Fitting a minibinder to a bacterial ferredoxin-type domain

An exposed leucine, next in sequence to a cysteine and close to an acidic loop, marks the binding site on this target, a bacterial 2Fe-2S ferredoxin-type iron-sulfur binding domain protein. A 63-residue minibinder meets it with two helices and the loop between them.

Target sequence: MDRFPLHMKVNGTQMTVDVDPGMRLLDVLRDVLGLTGTKEGCGEGECGVCSVILDGKIVDSCLVLAPQVQGREIITIEGVARNGELDILQEAFLEAGAVQCGFCTPGMILAGKALLDKNSHPDRREIARAISGNLCRCTGYAKIVKAVELAAARRSGKEGATGA

Starting binder: QSLKNLSRKERIFYRFMRMYRLQVRQVERLGHPRHLPYDEDDDYSEEAIKKDMIETYKYAISQ

Computed backbone of the complex, before any changes:
């Protein structure tokens, strides 16, 4: 066999693509699927810029080989916005000013999504922990924590004051 | 033409062993498998990661 048939669900779509089994997940997403919202920073697992959600868990796609995701589900930043419409979390990042250079933003949004999908009302400590694997050279974590807090409140509706 | 002196299987194996080293380094740096494709209750010792990468390599080239 010259190529490896990779079966996976990406952003809700079941697919099979023939890939070189030595490819990183990052390379499959960008070069095979054209999903270039997943960025490469350090390429060595230090910065988290390449983060995606694998079966509900945040992972560094630059540290994952394509065969390791066989039969699994992947969410990239492209799967967060739907039909050209920004998700509440993406809008919260913009509103909180948590977008500077933009390279760290997709990974940070996905880390926030992975957290909020498991805990709809995280405190600041939980948020800080959830994004701790993602470095942002442009800013500290304060604006990103604010963005995730804002998104959590908005997801529970304008009545978030009763839950917050 | 002579740039293709590595076989396909050798190039793939090199990539798997490089990834093994990076994943072990990540676990050593963080003390846990955060941001890696392992569950928290998996065995993520260096020995276990190496075994996993070799088994995954064998699976991948057999397809």
């Amino acid at each position: 066999m010259d190529r490896f048939p990779l079966h996976m669900k990406v952003n809700g779509t079941q697919m099979t693509v023939d890939v070189d089994p030595g490819m990183r997940l990052l390379d499959v997403l960008r070069d095979v699927l054209g999903l270039t919202g997943t960025k490469e920073g350090c390429g060595e697992g230090e910065c988290g810029v390449c983060s995606v959600i694998l079966d509900g868990k945040i992972v560094d796609s630059c540290l994952v080989l394509a065969p390791q995701v066989q039969g699994r589900e992947i969410i990239t930043i492209e799967g967060v916005a739907r039909n050209g419409e920004l998700d509440i979390l993406q809008e919260a990042f913009l509103e909180a000013g948590a977008v500077q250079c933009g390279f760290c933003t997709p990974g940070m949004i996905l880390a926030g999504k992975a957290l909020l999908d498991k805990n709809s009302h995280p405190d600041r400590r939980e948020i800080a922990r959830a994004i701790s694997g993602n470095l942002c050279r442009c800013t500290g974590y304060a604006k990103i924590v604010k963005a995730v807090e804002l998104a959590a409140a908005r997801r529970s509706g304008k009545e978030g004051a009763t839950g917050a | 033409q002579s740039l293709k002196n590595l076989s396909r299987k050798e190039r793939i194996f090199y990539r798997f062993m490089r990834m093994y080293r990076l994943q072990v380094r990540q676990v050593e740096r963080l003390g846990h498998p955060r941001h890696l494709p392992y569950d928290e209750d998996d065995d993520y010792s260096e020995e276990a990661i190496k075994k996993d990468m070799i088994e995954t390599y064998k699976y991948a080239i057999s397809q």

All structures and binding effects here are computed rather than measured, and they may be mistaken. Each step makes substitutions in the parent, the best design so far. Target residues are labelled as such, and all others belong to the binder.

Step 1 makes H35P, P37Q, D39E and Q63L. H35 hydrogen-bonds to target D60, P37 touches target V64, Q63 touches target F4, and D39 has no lasting partner. Computed binding goes down sharply. P35 reaches only target L63, and Q37 loses contact. Proline lacks a backbone NH to donate, which may contribute, though the four effects cannot be separated.

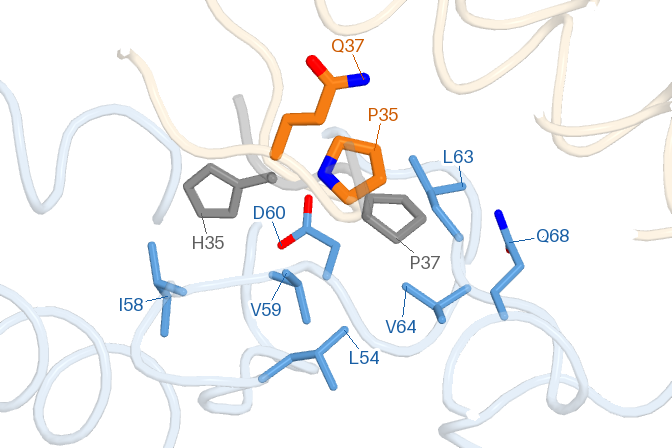
H35P and P37Q near target D60, L63 and V64, with old side chains gray, new ones orange and target residues blue. Here and below, any dashes link polar atoms that lie close in one sampled model; the text counts only contacts that most of the models share.

Step 2 pairs H35L, again at the contact with target D60, with A60M, where alanine rests on target F4 and P67. The design ranks worse. M60 adds target P21, but L35 gives up the hydrogen bonds. Either that loss or the bulk of methionine could be responsible.

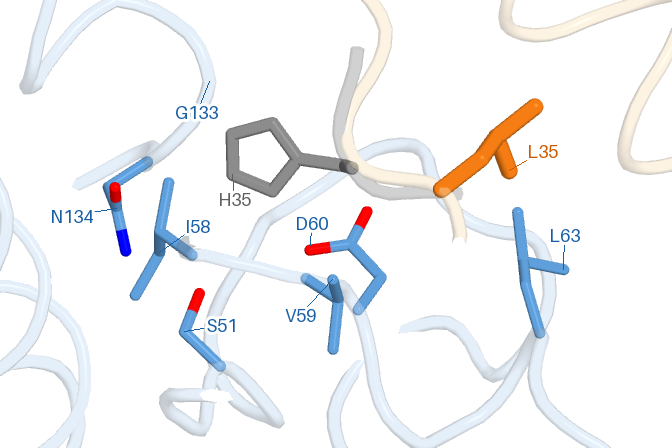
H35L beside target I58, V59, D60 and L63.

Step 3 introduces P37Y and A60F, replacing the proline on target V64 and the alanine on target F4 and P67. The pair is predicted to be deleterious. Y37 only grazes target K57, while F60 adds target P21. Phenylalanine may be too large here, or the loop may miss its rigid proline.

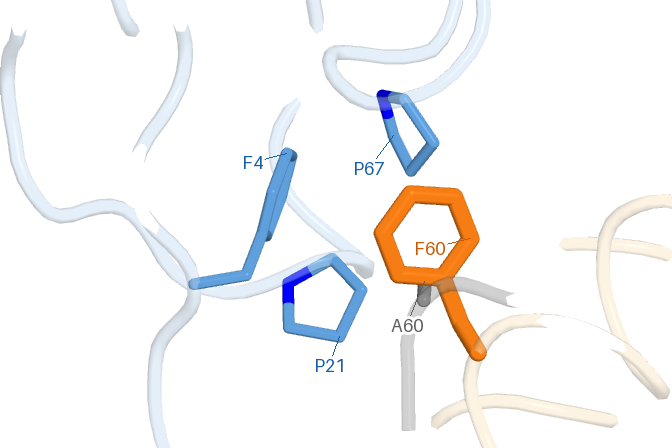
A60F among target F4, P21 and P67.

Step 4 makes R25N and D39F. R25 forms salt bridges with target E44 and E46, while D39 is free. Computed binding holds about level. N25 loses both bridges and F39 merely brushes target K57, suggesting that the bridges are worth little, as is common where water competes for charged groups.

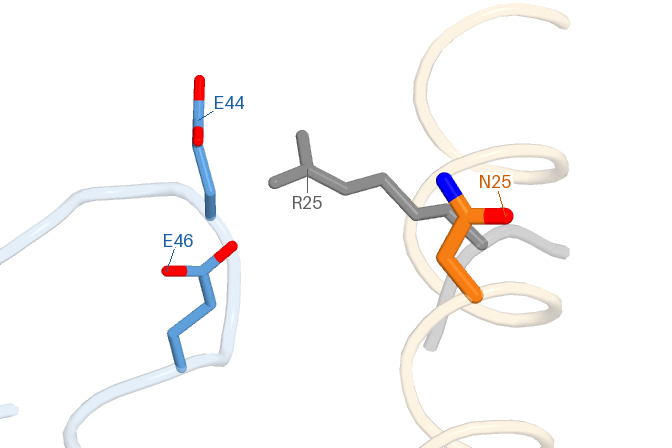
R25N opposite target E44 and E46.

Step 5 combines R8W with H35L, replacing hydrogen-bond partners of target D2 and D60, respectively. The result is predicted to be neutral. W8 lies against target D2, and L35 makes only glancing contacts. Histidine thus seems dispensable, which casts suspicion on A60M in step 2, unless tryptophan compensates here.

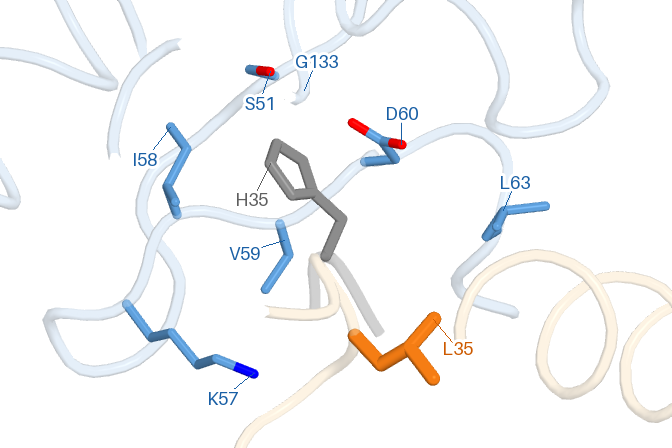
H35L near target K57, V59, D60 and L63.

Step 6 makes R8K, L22V, L36V and Y59P. R8 meets target D2, both leucines touch target L63, and Y59 engages target F4 and Q70. Computed binding goes down. V22 keeps its partners, but K8 and V36 scarcely reach the target and P59 lets go. Proline may also disturb the second helix.

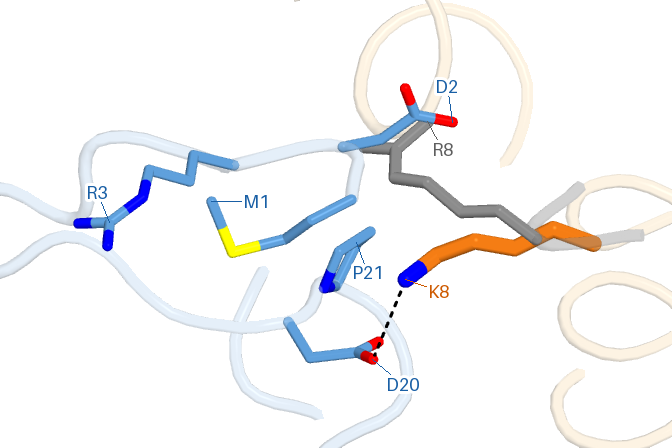
R8K near target M1, D2 and P21.

Step 7 tries M19L and L22F in the first helix. M19 lies across target R24, L63 and L65, and L22 against target E44 and L63. This design ranks far worse. L19 no longer reaches target R24, while F22 keeps the same neighbors. The surface may suit flexible methionine better than branched leucine, or leave too little room for a ring at 22.

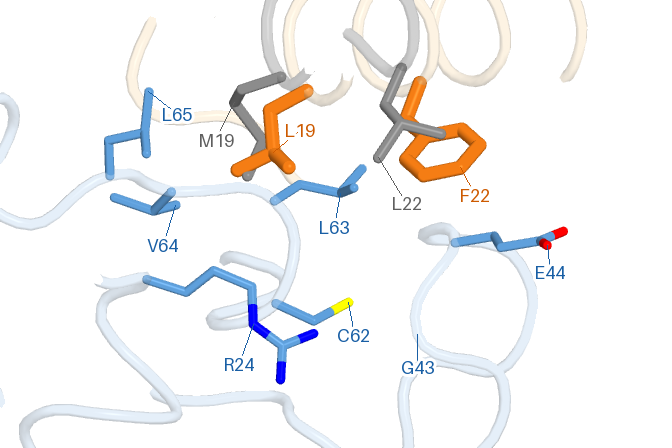
M19L and L22F over target R24, E44, L63 and L65.

Step 8 brings R8G, R15P, L22M and R29M, whose original residues contact target D2, G22, E44/L63 and G45/E46, respectively. The set is predicted to be deleterious. G8 loses contact, and M29 cannot hydrogen-bond to target G45 as arginine does. Glycine and proline probably also destabilize the helix.

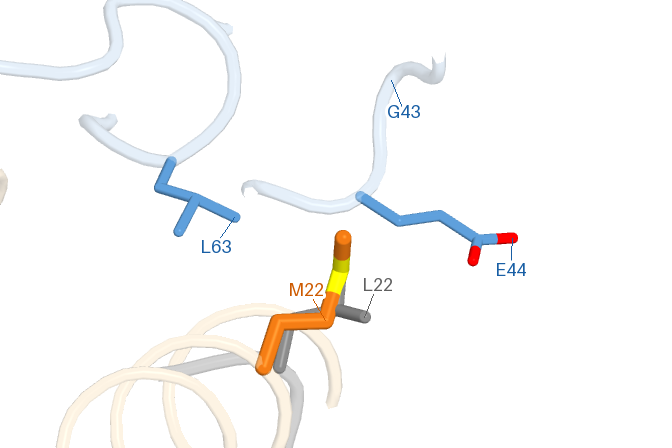
L22M beside target G43, E44 and L63.

Step 9 makes F16M, Q23L, L36D and E40N. F16 covers target L65 and P67, Q23 hydrogen-bonds to target L63 and Q68, L36 touches target L63, and E40 is free. Computed binding falls steeply. M16 retains only target L65, L23 loses the hydrogen bonds, and D36 lies out by target K118. Lost polar anchoring and a displaced loop are both plausible causes.

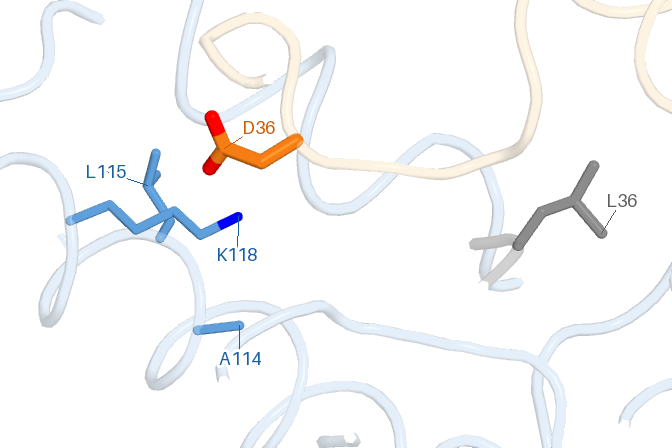
L36D near target A114, L115 and K118, with the old binder laid onto the new pose.

Step 10 combines R8F, M19R, R34N and A60K. The old residues meet target D2, R24/L63/L65, S132 and F4/P67, respectively. The combination is predicted to be strongly deleterious. R19 hydrogen-bonds to the backbone of target C62 but brings positive charge close to target R24, and K60 makes little contact. Repulsion, and charge on a nonpolar patch, probably contribute.

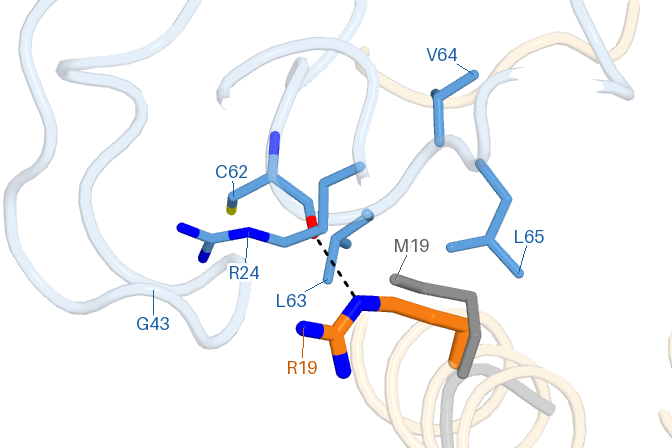
M19R among target R24, C62, L63 and L65.

Step 11 makes L36I and M53I, at residues touching target L63 and L65, respectively. The design ranks better and becomes the parent. Both isoleucines touch the target only lightly, so their own contacts do not explain the gain. It may come from a shift in the loop, where R34 now hydrogen-bonds to target S51 and pairs backbones with target D60, although those bonds also appear in designs that rank worse.

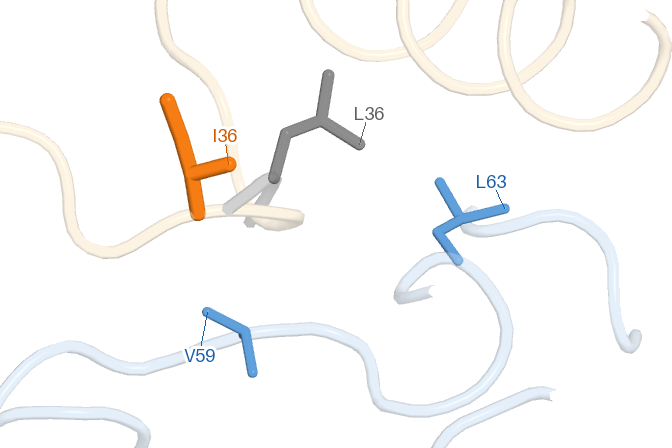
L36I near target V59 and L63.

Step 12 introduces F16Y and H35F. F16 sits on target L65 and P67, and H35 by now leans only on target L63. Computed binding goes up, and both substitutions are carried forward. Y16 keeps a ring on target L65 and adds a hydrogen bond to the backbone of target P21, while F35 offers target L63 a more hydrophobic face. Either could account for the gain.

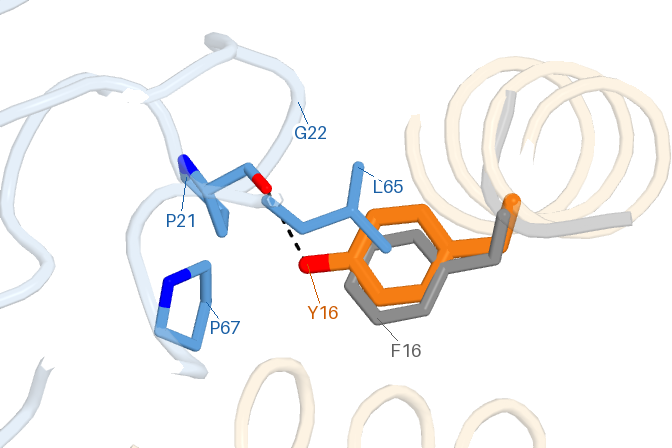
F16Y beside target P21, G22, L65 and P67.

Step 13 makes R8Y and I53Q. In this parent R8 touches target P21, and I53 skims target L65 and Q68. The ranking hardly moves, so the parent stays. Y8 hydrogen-bonds to target D2 and D20, and Q53 to target Q68, but these bonds may only replace ones made with water.

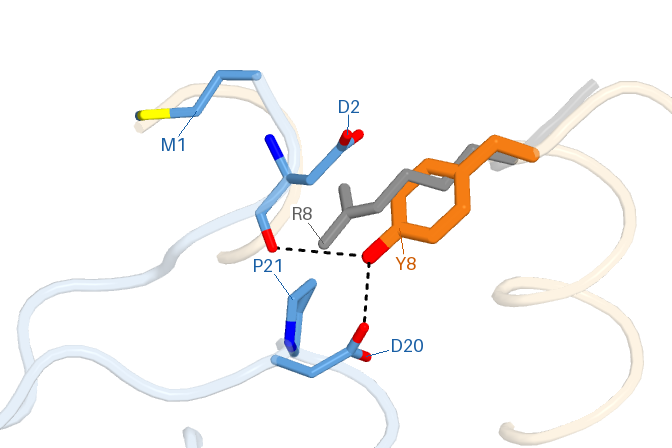
R8Y near target D2, D20 and P21.

Step 14 tries R18Q and L22M. R18 forms a salt bridge with target E44, and L22 touches target E44 and L63. The pair is predicted to be neutral. M22 keeps both neighbors, while target E44 loses its bridges to positions 18 and 25. Again these charge pairs appear to add little.

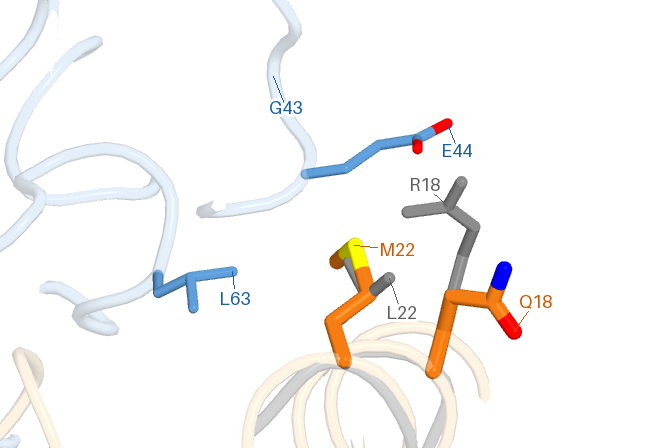
L22M and R18Q near target G43, E44 and L63.

Step 15 makes R34Y and A60V. R34 has a salt bridge with target D60 and hydrogen bonds to target S51 and N134, while A60 touches target P67. Computed binding drops. V60 adds target F4 and P21. Y34 preserves much of the arginine's packing but loses the salt bridge and the bond to target S51, the likelier source of the cost.

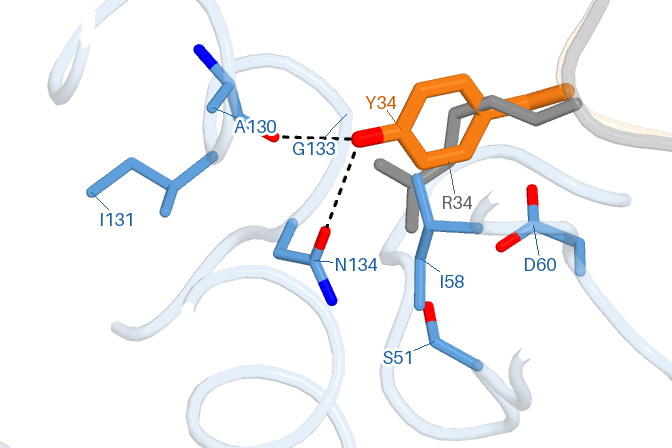
R34Y among target S51, D60, A130 and N134.

Step 16 pairs R15N, at a faint contact with target G22, with F35L, on target L63. The design ranks worse. Both new residues keep those partners, so their contacts offer no clear explanation. Leucine may cover less surface than the ring, and asparagine is a poor helix former.

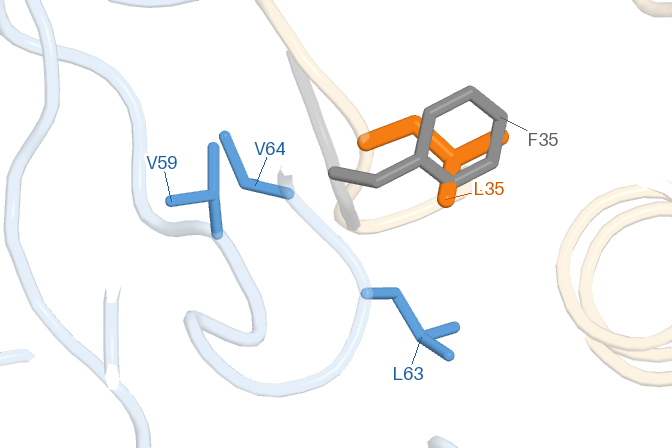
F35L beside target V59, L63 and V64.

Step 17 makes D39P and D52N. D39 brushes target K57, and D52 hydrogen-bonds to target Q68. Computed binding is essentially unchanged. P39 has no lasting contact and N52 keeps the hydrogen bond, which apparently needs no charge.

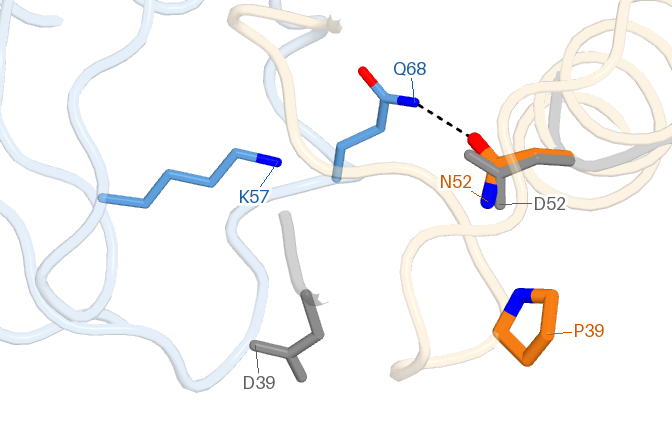
D52N and D39P with target K57 and Q68.

Step 18 combines M19N, Q26Y, I36L and Y38F. M19 spans target R24, L63 and L65, Q26 hydrogen-bonds to target G45 and D60, I36 grazes target V59, and the Y38 backbone bonds to target K57. The set is predicted to be deleterious. F38 keeps its bond and L36 gains packing, but N19 trades target R24 for a bond to target C62, and Y26 loses its hydrogen bonds. The changes at 19 and 26 seem the likeliest causes.

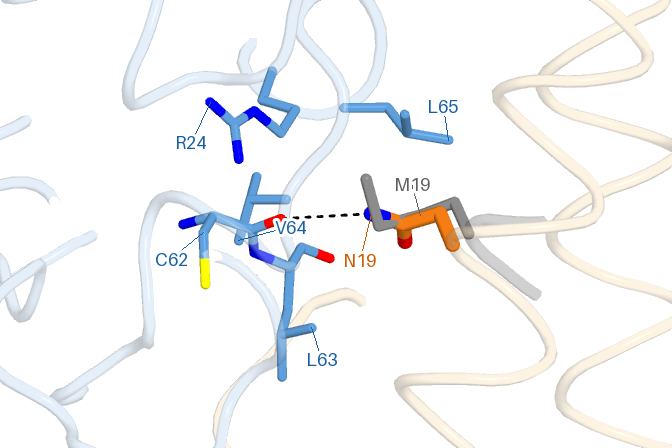
M19N among target R24, C62, L63 and L65.

Step 19 makes I12L, H32R, I36L and A60V. I12 and I36 lie loosely near target P21 and V59, respectively, H32 is free, and A60 touches target P67. Computed binding goes up, and all four are kept. L12 settles on target P21, V60 meets target F4, P21 and P67, and L36 stays peripheral. R32 hydrogen-bonds to target S132 and the backbone of target R129, despite the like charge nearby. Closer packing and the new bonds may both help, but no substitution is isolated.

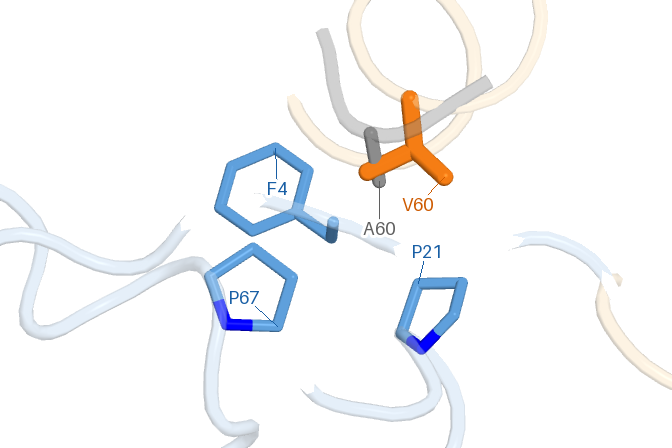
A60V among target F4, P21 and P67.

This last design is the best overall and ranks far better than the start, with a confidently predicted interface. It carries I12L, F16Y, H32R, H35F, M53I and A60V, with position 36 back to leucine.

Final binder: QSLKNLSRKERLFYRYMRMYRLQVRQVERLGRPRFLPYDEDDDYSEEAIKKDIIETYKYVISQ

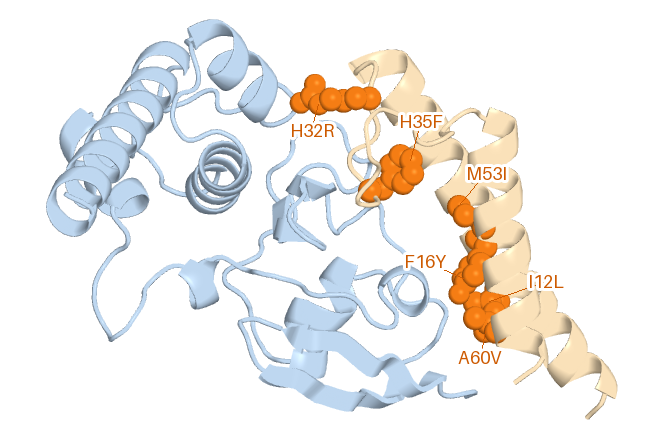
The final complex, with the target pale blue, the binder pale orange and side chains that differ from the start as orange spheres.

The predictions favor a binder that covers target L63 and L65 with nonpolar side chains: methionine at 19, leucine or methionine at 22, and aromatic rings at 16 and 35. Hydrogen bonds to the target backbone from Y16, Q23 and Q26 frame this patch. In the loop, the favored design places R34 at target D60 and S51, and R32 at target S132. Around target F4, P21 and P67, it uses leucine at 12, tyrosine at 59 and a compact valine at 60.

Position 8 and the salt bridges to target E44 and E46 appear tolerant of change. Although every substitution is seen only in combination, the predictions argue against charged, polar or branched replacements at 19, long or bulky side chains at 60, loss of the glutamines at 23 and 26, aspartate at 36, and proline at 35 or within the helices.